Biochemist: The target is the ribosome association toxin RatA, from Gammaproteobacteria.

Target sequence: MSSINRSALVPYAAEQMYDLVNDIEAYPEFLPWCTAATVLARDPHAIRATLCLAKGALQQSFTTRNTLQAGRRIDMRLEAGPFQYLNGTWLFHPIGTQGCEVSLHLHFELAKGILGLAFGQVFKQLANSLVDAFCRRAEERYGTRRQC

Starting minibinder: SMSEDEKFERAIIAYARLMAEGGSEEEVERRFARWLEENGMGEYKDEYLSLVRENPDILKALAELLREQ

The two are predicted to dock like this:
């Protein structure tokens, strides 16, 4: 069993950060080891999406069903992939009018065997870097606000 | 104490870290067998050596990942 819990305070509105995280098809542009992201289905309350992660000879895909609370929360549940289970939550809590706290909570267990273990190490490193990666993407898309 | 899954995970990570440190395949396997005995997993030696030998490209990728940390 593995858990990842990360948060950051950012000078971007909750809706702005939510939109970045919910733009799943853009993930390969900036997330390490993410080589493809495909939205299989989308409506106002849910997205089904497949991500491909690759590092050298390791190449695996997984599919989640994401339940959406616009501008505030994304819940992720595994539909297919090399996990026994995967559950995740993104939270976007407003701080004033121009900031928010972005939080990621993941709970997962890898599929058994060497492939599941090795993929899991790639997934863990990606997941631990996700909040920081989205913060950097926000600077790129919305401009820098809290720098020197 | 540790579950079978926890023992397996620790052992495979240990092997990948030994690969990342360098040395011939024979040297890495020798160090891994020693590590297994020192960590109370000597009974798994034949099984785990077979698994790492059957998955060289996956373990190279894992070793590279761990080295980059």
């Amino acid at each position: 069993m593995s858990s990842i819990n990360r948060s950051a305070l950012v000078p971007y509105a909750a809706e702005q950060m939510y939109d970045l995280v919910n733009d799943i098809e853009a993930y390969p542009e900036f997330l390490p080891w993410c080589t493809a992201a495909t939205v299989l289905a989308r409506d106002p309350h849910a997205i089904r999406a497949t991500l491909c992660l690759a590092k050298g000879a390791l190449q695996q895909s997984f599919t989640t069903r994401n339940t959406l609370q616009a501008g505030r929360r994304i819940d992720m549940r595994l539909e297919a992939g090399p996990f026994q289970y995967l559950n995740g939550t993104w939270l976007f809590h407003p701080i004033g009018t121009q900031g928010c706290e972005v939080s990621l909570h993941l709970h997962f267990e890898l599929a058994k065997g060497i492939l599941g273990l090795a993929f899991g190490q790639v997934f863990k490193q990606l997941a631990n870097s996700l909040v920081d990666a989205f913060c950097r993407r926000a600077e790129e898309r919305y401009g820098t606000r809290r720098q020197c | 104490s540790m579950s079978e899954d926890e023992k397996f995970e620790r052992a495979i990570i240990a092997y990948a870290r030994l690969m990342a440190e360098g040395g011939s395949e024979e040297e890495v396997e020798r160090r891994f067998a020693r590590w297994l005995e020192e960590n109370g997993m000597g009974e798994y030696k034949d099984e785990y050596l077979s698994l790492v030998r059957e998955n060289p490209d996956i373990l190279k990728a894992l070793a590279e990942l761990l080295r980059e940390q």

Structural biologist: All the structures here are predictions, and every binding outcome is computed from them rather than measured.

Biochemist: The first edit is E68D. What does the binder's Glu68 touch?

Structural biologist: It reaches from helix 4 to form a salt bridge with the target's Lys55. Computed binding is about the same, so the starting design stays as the parent, the best so far. Aspartate keeps the bridge, which suggests that either acid can span the gap.

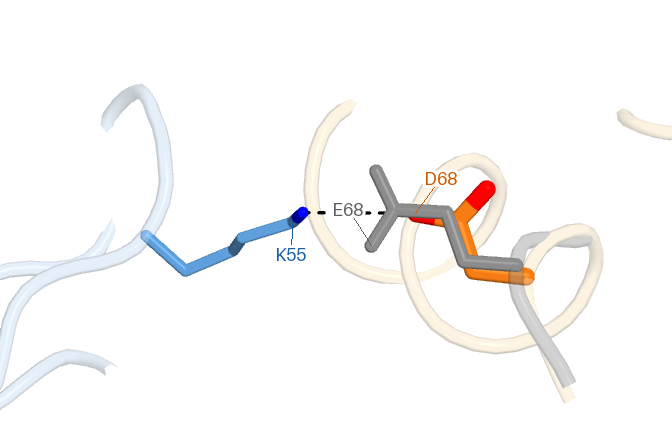
E68D beside the target's Lys55, with the old side chain gray, the new one orange and target residues blue. Here and below, any dashes link polar atoms that lie close in one sampled model; a bond that most other predictions lack is treated as absent in the text.

Biochemist: What about L65P, in the same helix?

Structural biologist: Leu65 sits against the target's Trp33, Gln121, Val122 and Gln125. The edit is predicted to be severely damaging, and no reliable binding pose emerges. Proline probably both distorts the helix and leaves that patch poorly filled.

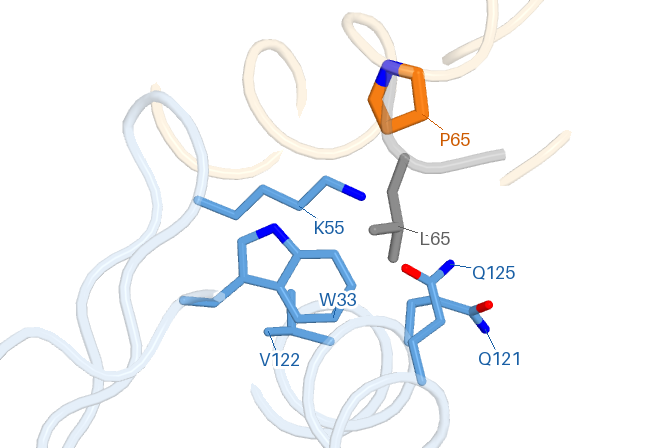
L65P with the target's Trp33, Lys55, Gln121, Val122 and Gln125.

Biochemist: How do I12V, L51I, A61P and E68K fare together?

Structural biologist: On the target, Ile12 contacts Ile114 and Leu117, Leu51 grazes Ile114, Ala61 brushes Lys55, Ala57 and Leu58, and Glu68 pairs with Lys55. Computed binding goes down. Val12 and Ile51 keep their partners and Pro61 presses against Lys55 and Leu58, but Lys68 finds no stable contact. The lost salt bridge or the helical proline could be responsible.

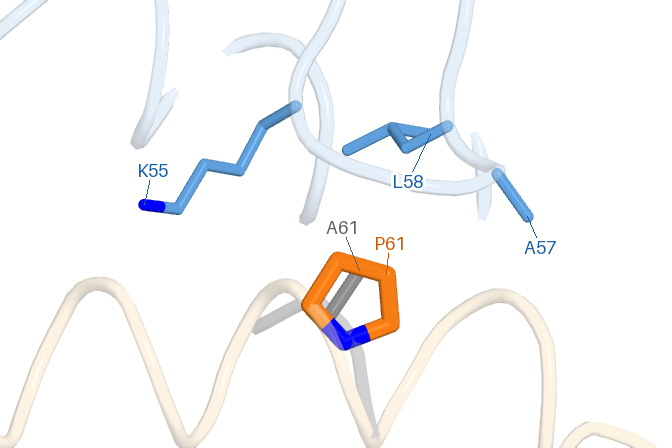
A61P with the target's Lys55, Ala57 and Leu58.

Biochemist: And I58D, A61S, E68K and Q69R?

Structural biologist: Ile58 rests on the target's Ile114 and Gln69 on its Gln125, while Ala61 and Glu68 lie by its Lys55. The predicted effect is strongly negative, with no dependable pose. An acid against a hydrophobic surface and a lysine facing another lysine are both plausible causes.

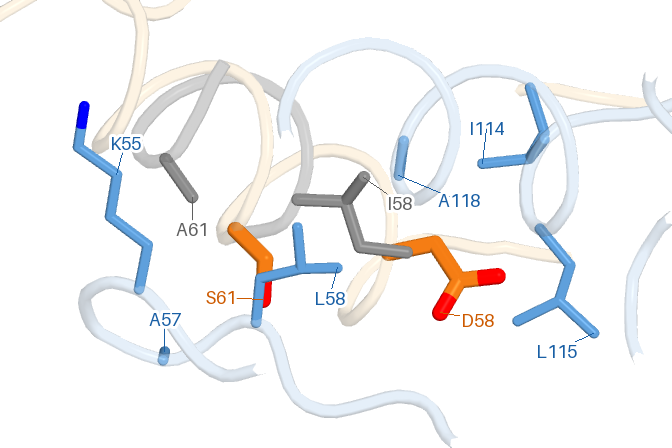
I58D and A61S with the target's Lys55, Ala57, Leu58, Ile114, Leu115 and Ala118.

Biochemist: What does E9I do in helix 1?

Structural biologist: Glu9 lies against the target's Leu117 and forms a salt bridge with its Lys124. The edit is predicted to impair binding. Isoleucine still meets Leu117 but cannot pair with lysine, so a more hydrophobic side chain apparently does not repay the lost charge.

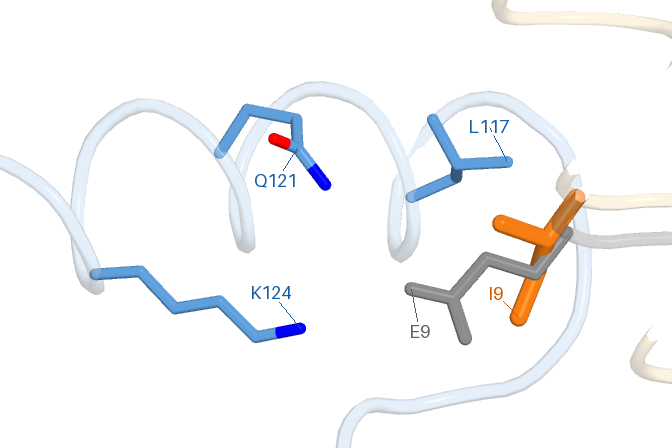
E9I with the target's Leu117, Gln121 and Lys124.

Biochemist: Next come L62Y and E68L.

Structural biologist: Leu62 contacts the target's Gln121, and Glu68 has its bridge to Lys55. Computed binding goes down. Tyr62 spreads over Leu117, Ala118 and Gln121, while Leu68 touches Lys55 without a charge to offer. The binder's Leu51 gains contact with Ile114, but its Phe8 loses Ile114 and its Ile13 loses Gln121. The ring may displace helix 1, though the missing bridge could matter too.

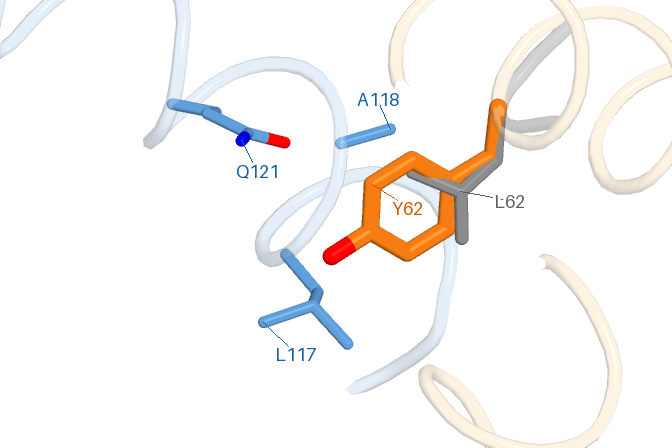
L62Y with the target's Leu117, Ala118 and Gln121, the old binder laid onto the new pose.

Biochemist: What happens with I12R, D57E, I58A and Q69R?

Structural biologist: Ile12 and Ile58 both contact the target's Ile114, Asp57 skims its Ala57, and Gln69 meets its Gln125. The set is predicted to impair binding badly, and the binder cannot be placed with confidence. Making one isoleucine charged and shrinking the other probably strips the hydrophobic cover from Ile114.

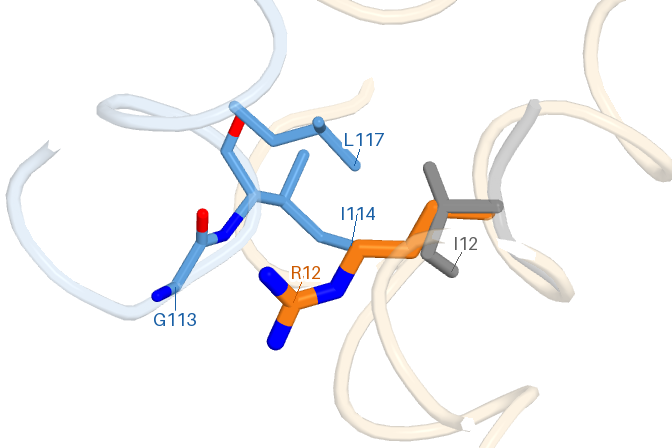
I12R with the target's Gly113, Ile114 and Leu117, the variant laid onto the parent's pose.

Biochemist: And A61V alone?

Structural biologist: Ala61 only just reaches the target's Lys55, Ala57 and Leu58. Computed binding goes up, and this becomes the parent. Valine nestles against Lys55, Gly56 and Leu58, and the binder's Ile58 picks up Ala57. Its two extra methyl groups probably fill spare room, outweighing packing lost between Ile13 and the target's Gln121 and between Leu65 and its Gln125.

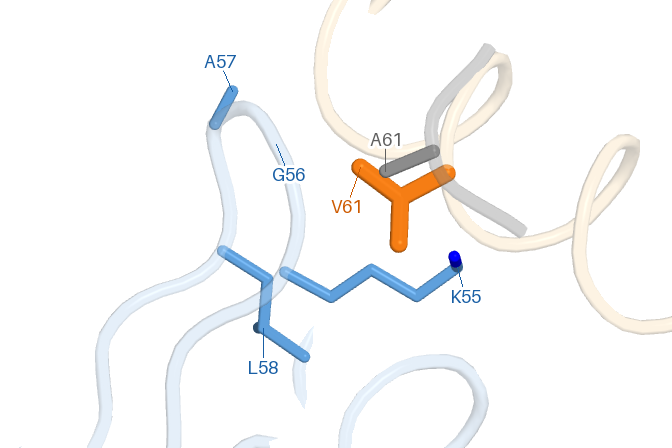
A61V with the target's Lys55, Gly56, Ala57 and Leu58.

Biochemist: With Val61 in place, what does D57E do?

Structural biologist: The binder's Asp57 makes only glancing contact with the target's Ala57. The edit is predicted to be tolerated, without a gain, so the parent stays. Glutamate makes the same faint contact, and the extra length seems to find nothing useful.

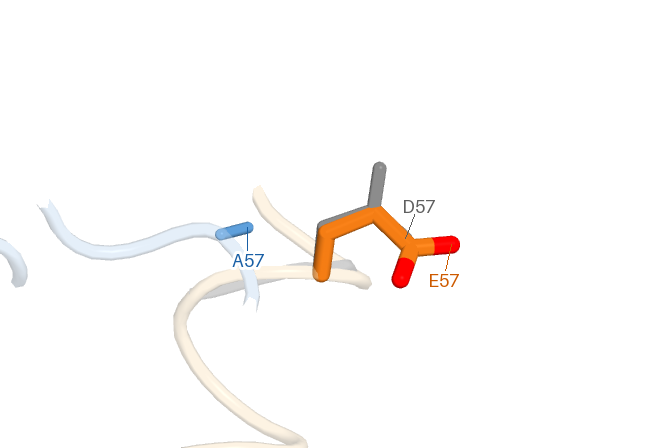
D57E beside the target's Ala57.

Biochemist: How about I58W with V61A?

Structural biologist: Ile58 now sits among the target's Ala57, Leu58, Ile114 and Leu115, with Val61 against Lys55, Gly56 and Leu58. Computed binding goes down sharply, leaving no trustworthy pose. Alanine gives back the earlier gain, but the starting design docks with it, so tryptophan's bulk is the likelier reason for losing the pose.

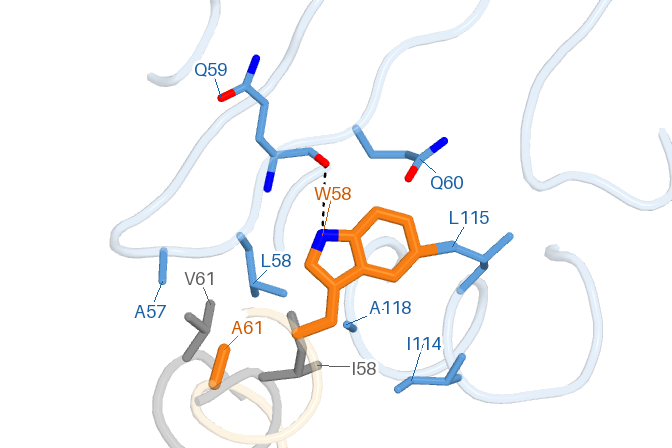
I58W and V61A with the target's Ala57, Leu58, Gln59, Gln60, Ile114, Leu115 and Ala118.

Biochemist: What about V61I?

Structural biologist: Val61 occupies that spot by the target's Lys55, Gly56 and Leu58. The predicted effect is negative. Isoleucine keeps those contacts and adds Ala57, which the binder's Ile58 loses, while Gln69 gains a hydrogen bond to the target's Gln121. The contacts don't clearly explain the drop, though the site may have room for valine and little more.

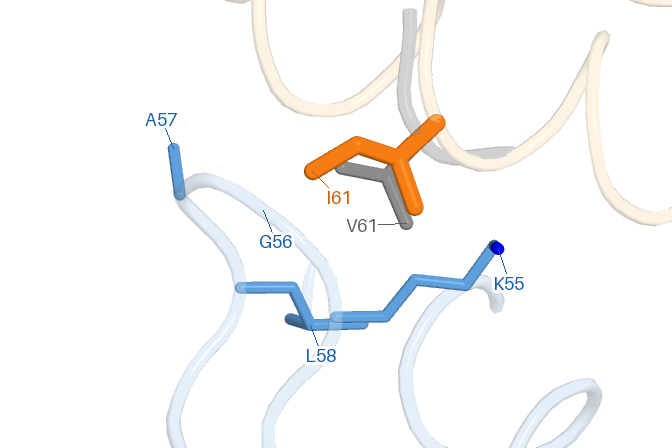
V61I with the target's Lys55, Gly56, Ala57 and Leu58.

Biochemist: The next round pairs F8D with L59F.

Structural biologist: Phe8 covers the target's Gly113 and Ile114, and Leu59 also contacts Ile114. The pair is predicted to be damaging. Phe59 holds on to Ile114, but Asp8 merely grazes Leu117. The binder's Asp5 loses a salt bridge to Lys112 and its Ile58 loses Ala57 and Leu58, although Glu9 gains polar links to Gln121 and Lys124. Removing the ring from a nonpolar patch is the likelier cause.

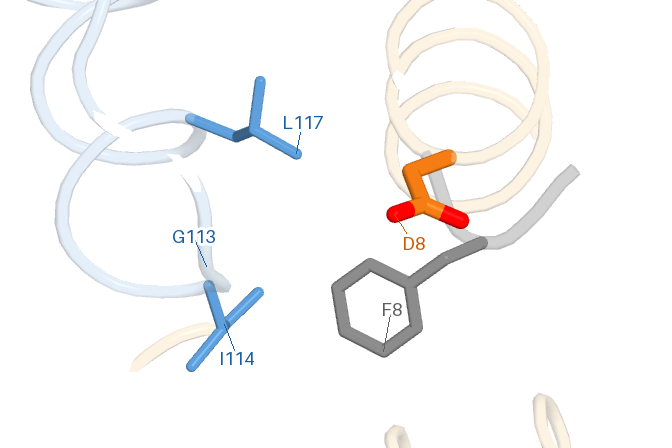
F8D with the target's Gly113, Ile114 and Leu117.

Biochemist: And D5Q?

Structural biologist: Asp5, in helix 1, lies against the target's Lys112 and forms a salt bridge with it. Computed binding goes down. Glutamine keeps the touch but loses the bridge, which suggests that the charge is what counts.

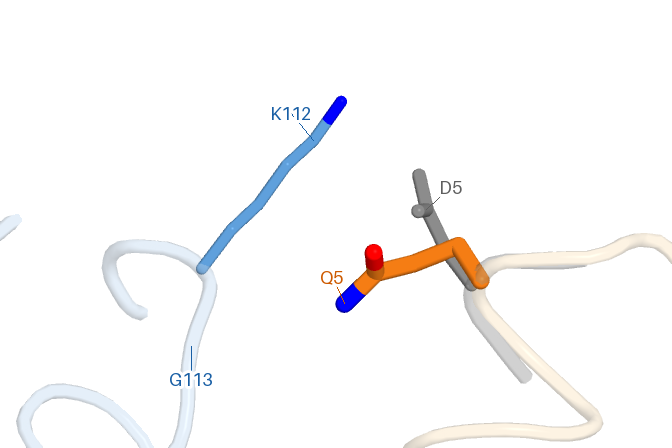
D5Q with the target's Lys112 and Gly113.

Biochemist: What comes of L62K, L65P, L66H and E68G, all in helix 4?

Structural biologist: In this parent, Leu62 contacts the target's Leu117, Ala118 and Gln121. Leu65 meets Trp33, Lys55, Gln121 and Val122, with a backbone hydrogen bond to Gln125. Leu66 brushes Gln121, and Glu68 pairs with Lys55. The predicted effect is severely negative, with no credible pose. L65P does that alone in the earlier round, so the others' share is unclear.

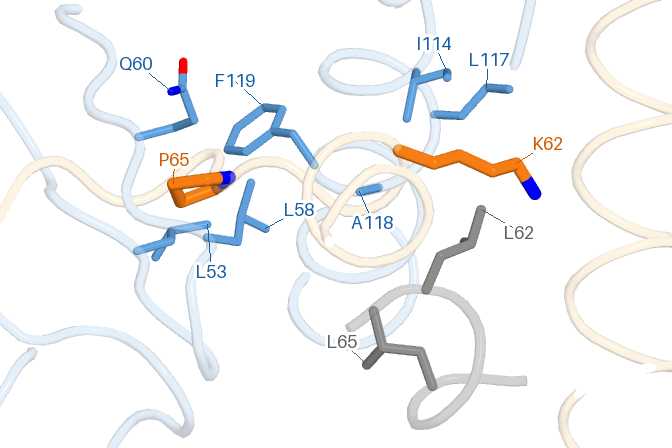
L65P and L62K with the target's Leu53, Leu58, Gln60, Ile114, Leu117, Ala118 and Phe119, the variant laid onto the parent's pose.

Biochemist: How do I12F and E68Q fare?

Structural biologist: Ile12 lies on the target's Ile114 and Leu117, and Glu68 supplies the bridge to its Lys55. They are predicted to impair binding greatly, and the pose becomes uncertain. Other variants dock without an acid at position 68, so I suspect that the ring is too bulky at position 12.

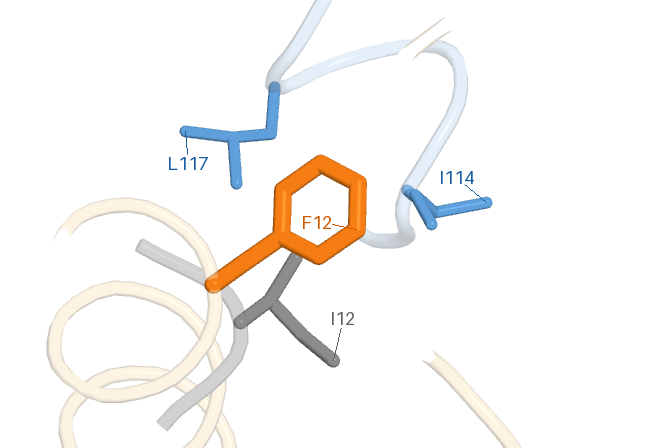
I12F with the target's Ile114 and Leu117.

Biochemist: And E9R with I12V?

Structural biologist: Both old residues contact the target's Leu117, and Ile12 also meets its Ile114. Computed binding goes down steeply. Arg9 and Val12 keep those partners, so the contacts alone don't explain it. Arginine may be repelled by the target's nearby Lys124, and the smaller valine may fit more loosely.

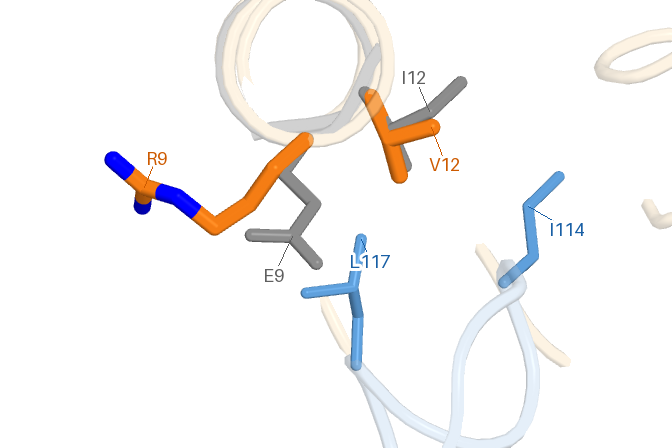
I12V and E9R with the target's Ile114 and Leu117.

Biochemist: What does E64D do?

Structural biologist: Glu64, in helix 4, just grazes the target's Lys55. The predicted effect is neutral, and the parent stays. Aspartate makes no lasting contact, so the original touch probably contributes little.

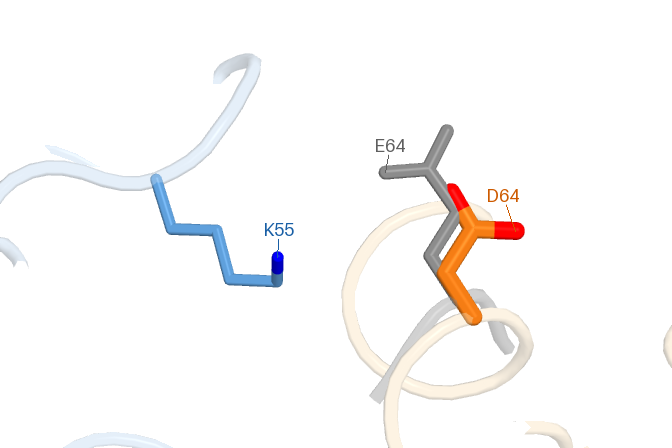
E64D near the target's Lys55.

Biochemist: What about I58Y with L62V?

Structural biologist: Ile58 contacts the target's Ala57, Leu58, Ile114 and Leu115, and Leu62 its Leu117, Ala118 and Gln121. The pair is predicted to be advantageous and becomes the parent. Tyr58 trades Ala57 for Ala118, while Val62 keeps Ala118 and Gln121. The binder's Phe8 gains Leu117 and Glu9 bridges to Lys124, though Asp5 nears the target's like-charged Glu109. The smaller valine may make room for the ring one helical turn away, but neither edit is tried alone.

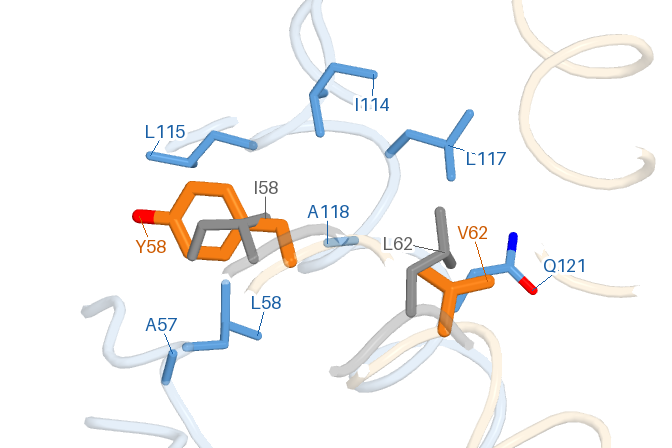
I58Y and L62V with the target's Ala57, Leu58, Ile114, Leu115, Leu117, Ala118 and Gln121.

Biochemist: And F32W, G42E, E54K and D57E?

Structural biologist: Phe32 in helix 2 and Gly42 and Glu54 in helix 3 have no regular contact with the target, while Asp57 now rests on its Ala57. The set is predicted to improve binding and is carried forward. Glu57 still contacts Ala57 and the other three stay off the interface, so the contacts offer no explanation. D57E alone is neutral in the earlier parent, and an effect on the binder's own fold is only a guess.

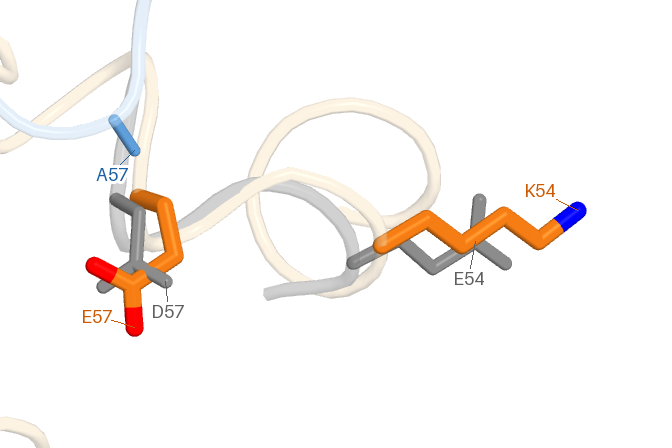
D57E and E54K with the target's Ala57.

Biochemist: Which design comes out best overall?

Structural biologist: That last one, carrying F32W, G42E, E54K, D57E, I58Y, A61V and L62V. Its computed binding is far above the starting design's, and its interface is predicted with confidence.

Final sequence: SMSEDEKFERAIIAYARLMAEGGSEEEVERRWARWLEENGMEEYKDEYLSLVRKNPEYLKVVAELLREQ

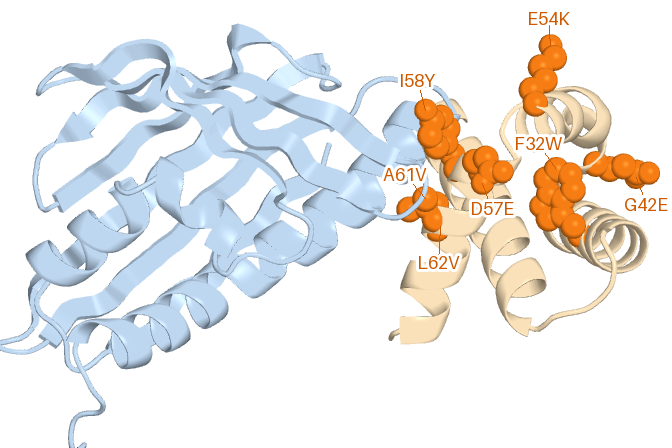
The final complex, with the target pale blue, the binder pale orange and side chains that differ from the start as orange spheres.

Biochemist: So what does this target want from a binder?

Structural biologist: The predictions favor a closely fitted hydrophobic surface around the target's Ile114 and Leu117. The binder's Phe8 and Ile12 supply it from helix 1, with Leu51, Leu59 and Tyr58 also meeting Ile114. Along helix 4, they favor Tyr58 paired with the small Val62, valine over alanine or isoleucine at position 61, and leucine at position 65 against the target's Trp33 and Val122.

Around that core, they favor acids facing the target's lysines: Asp5 for Lys112, Glu9 for Lys124, and either glutamate or aspartate at position 68 for Lys55. Binder positions 57 and 64 also accept either acid.

They disfavor proline at position 65 and loss of the charge at position 5 or 9. On the weaker evidence of combined edits, they also disfavor losing the acid at 68, charged residues at 8, 12 or 58, phenylalanine at 12, tryptophan at 58 and tyrosine at 62.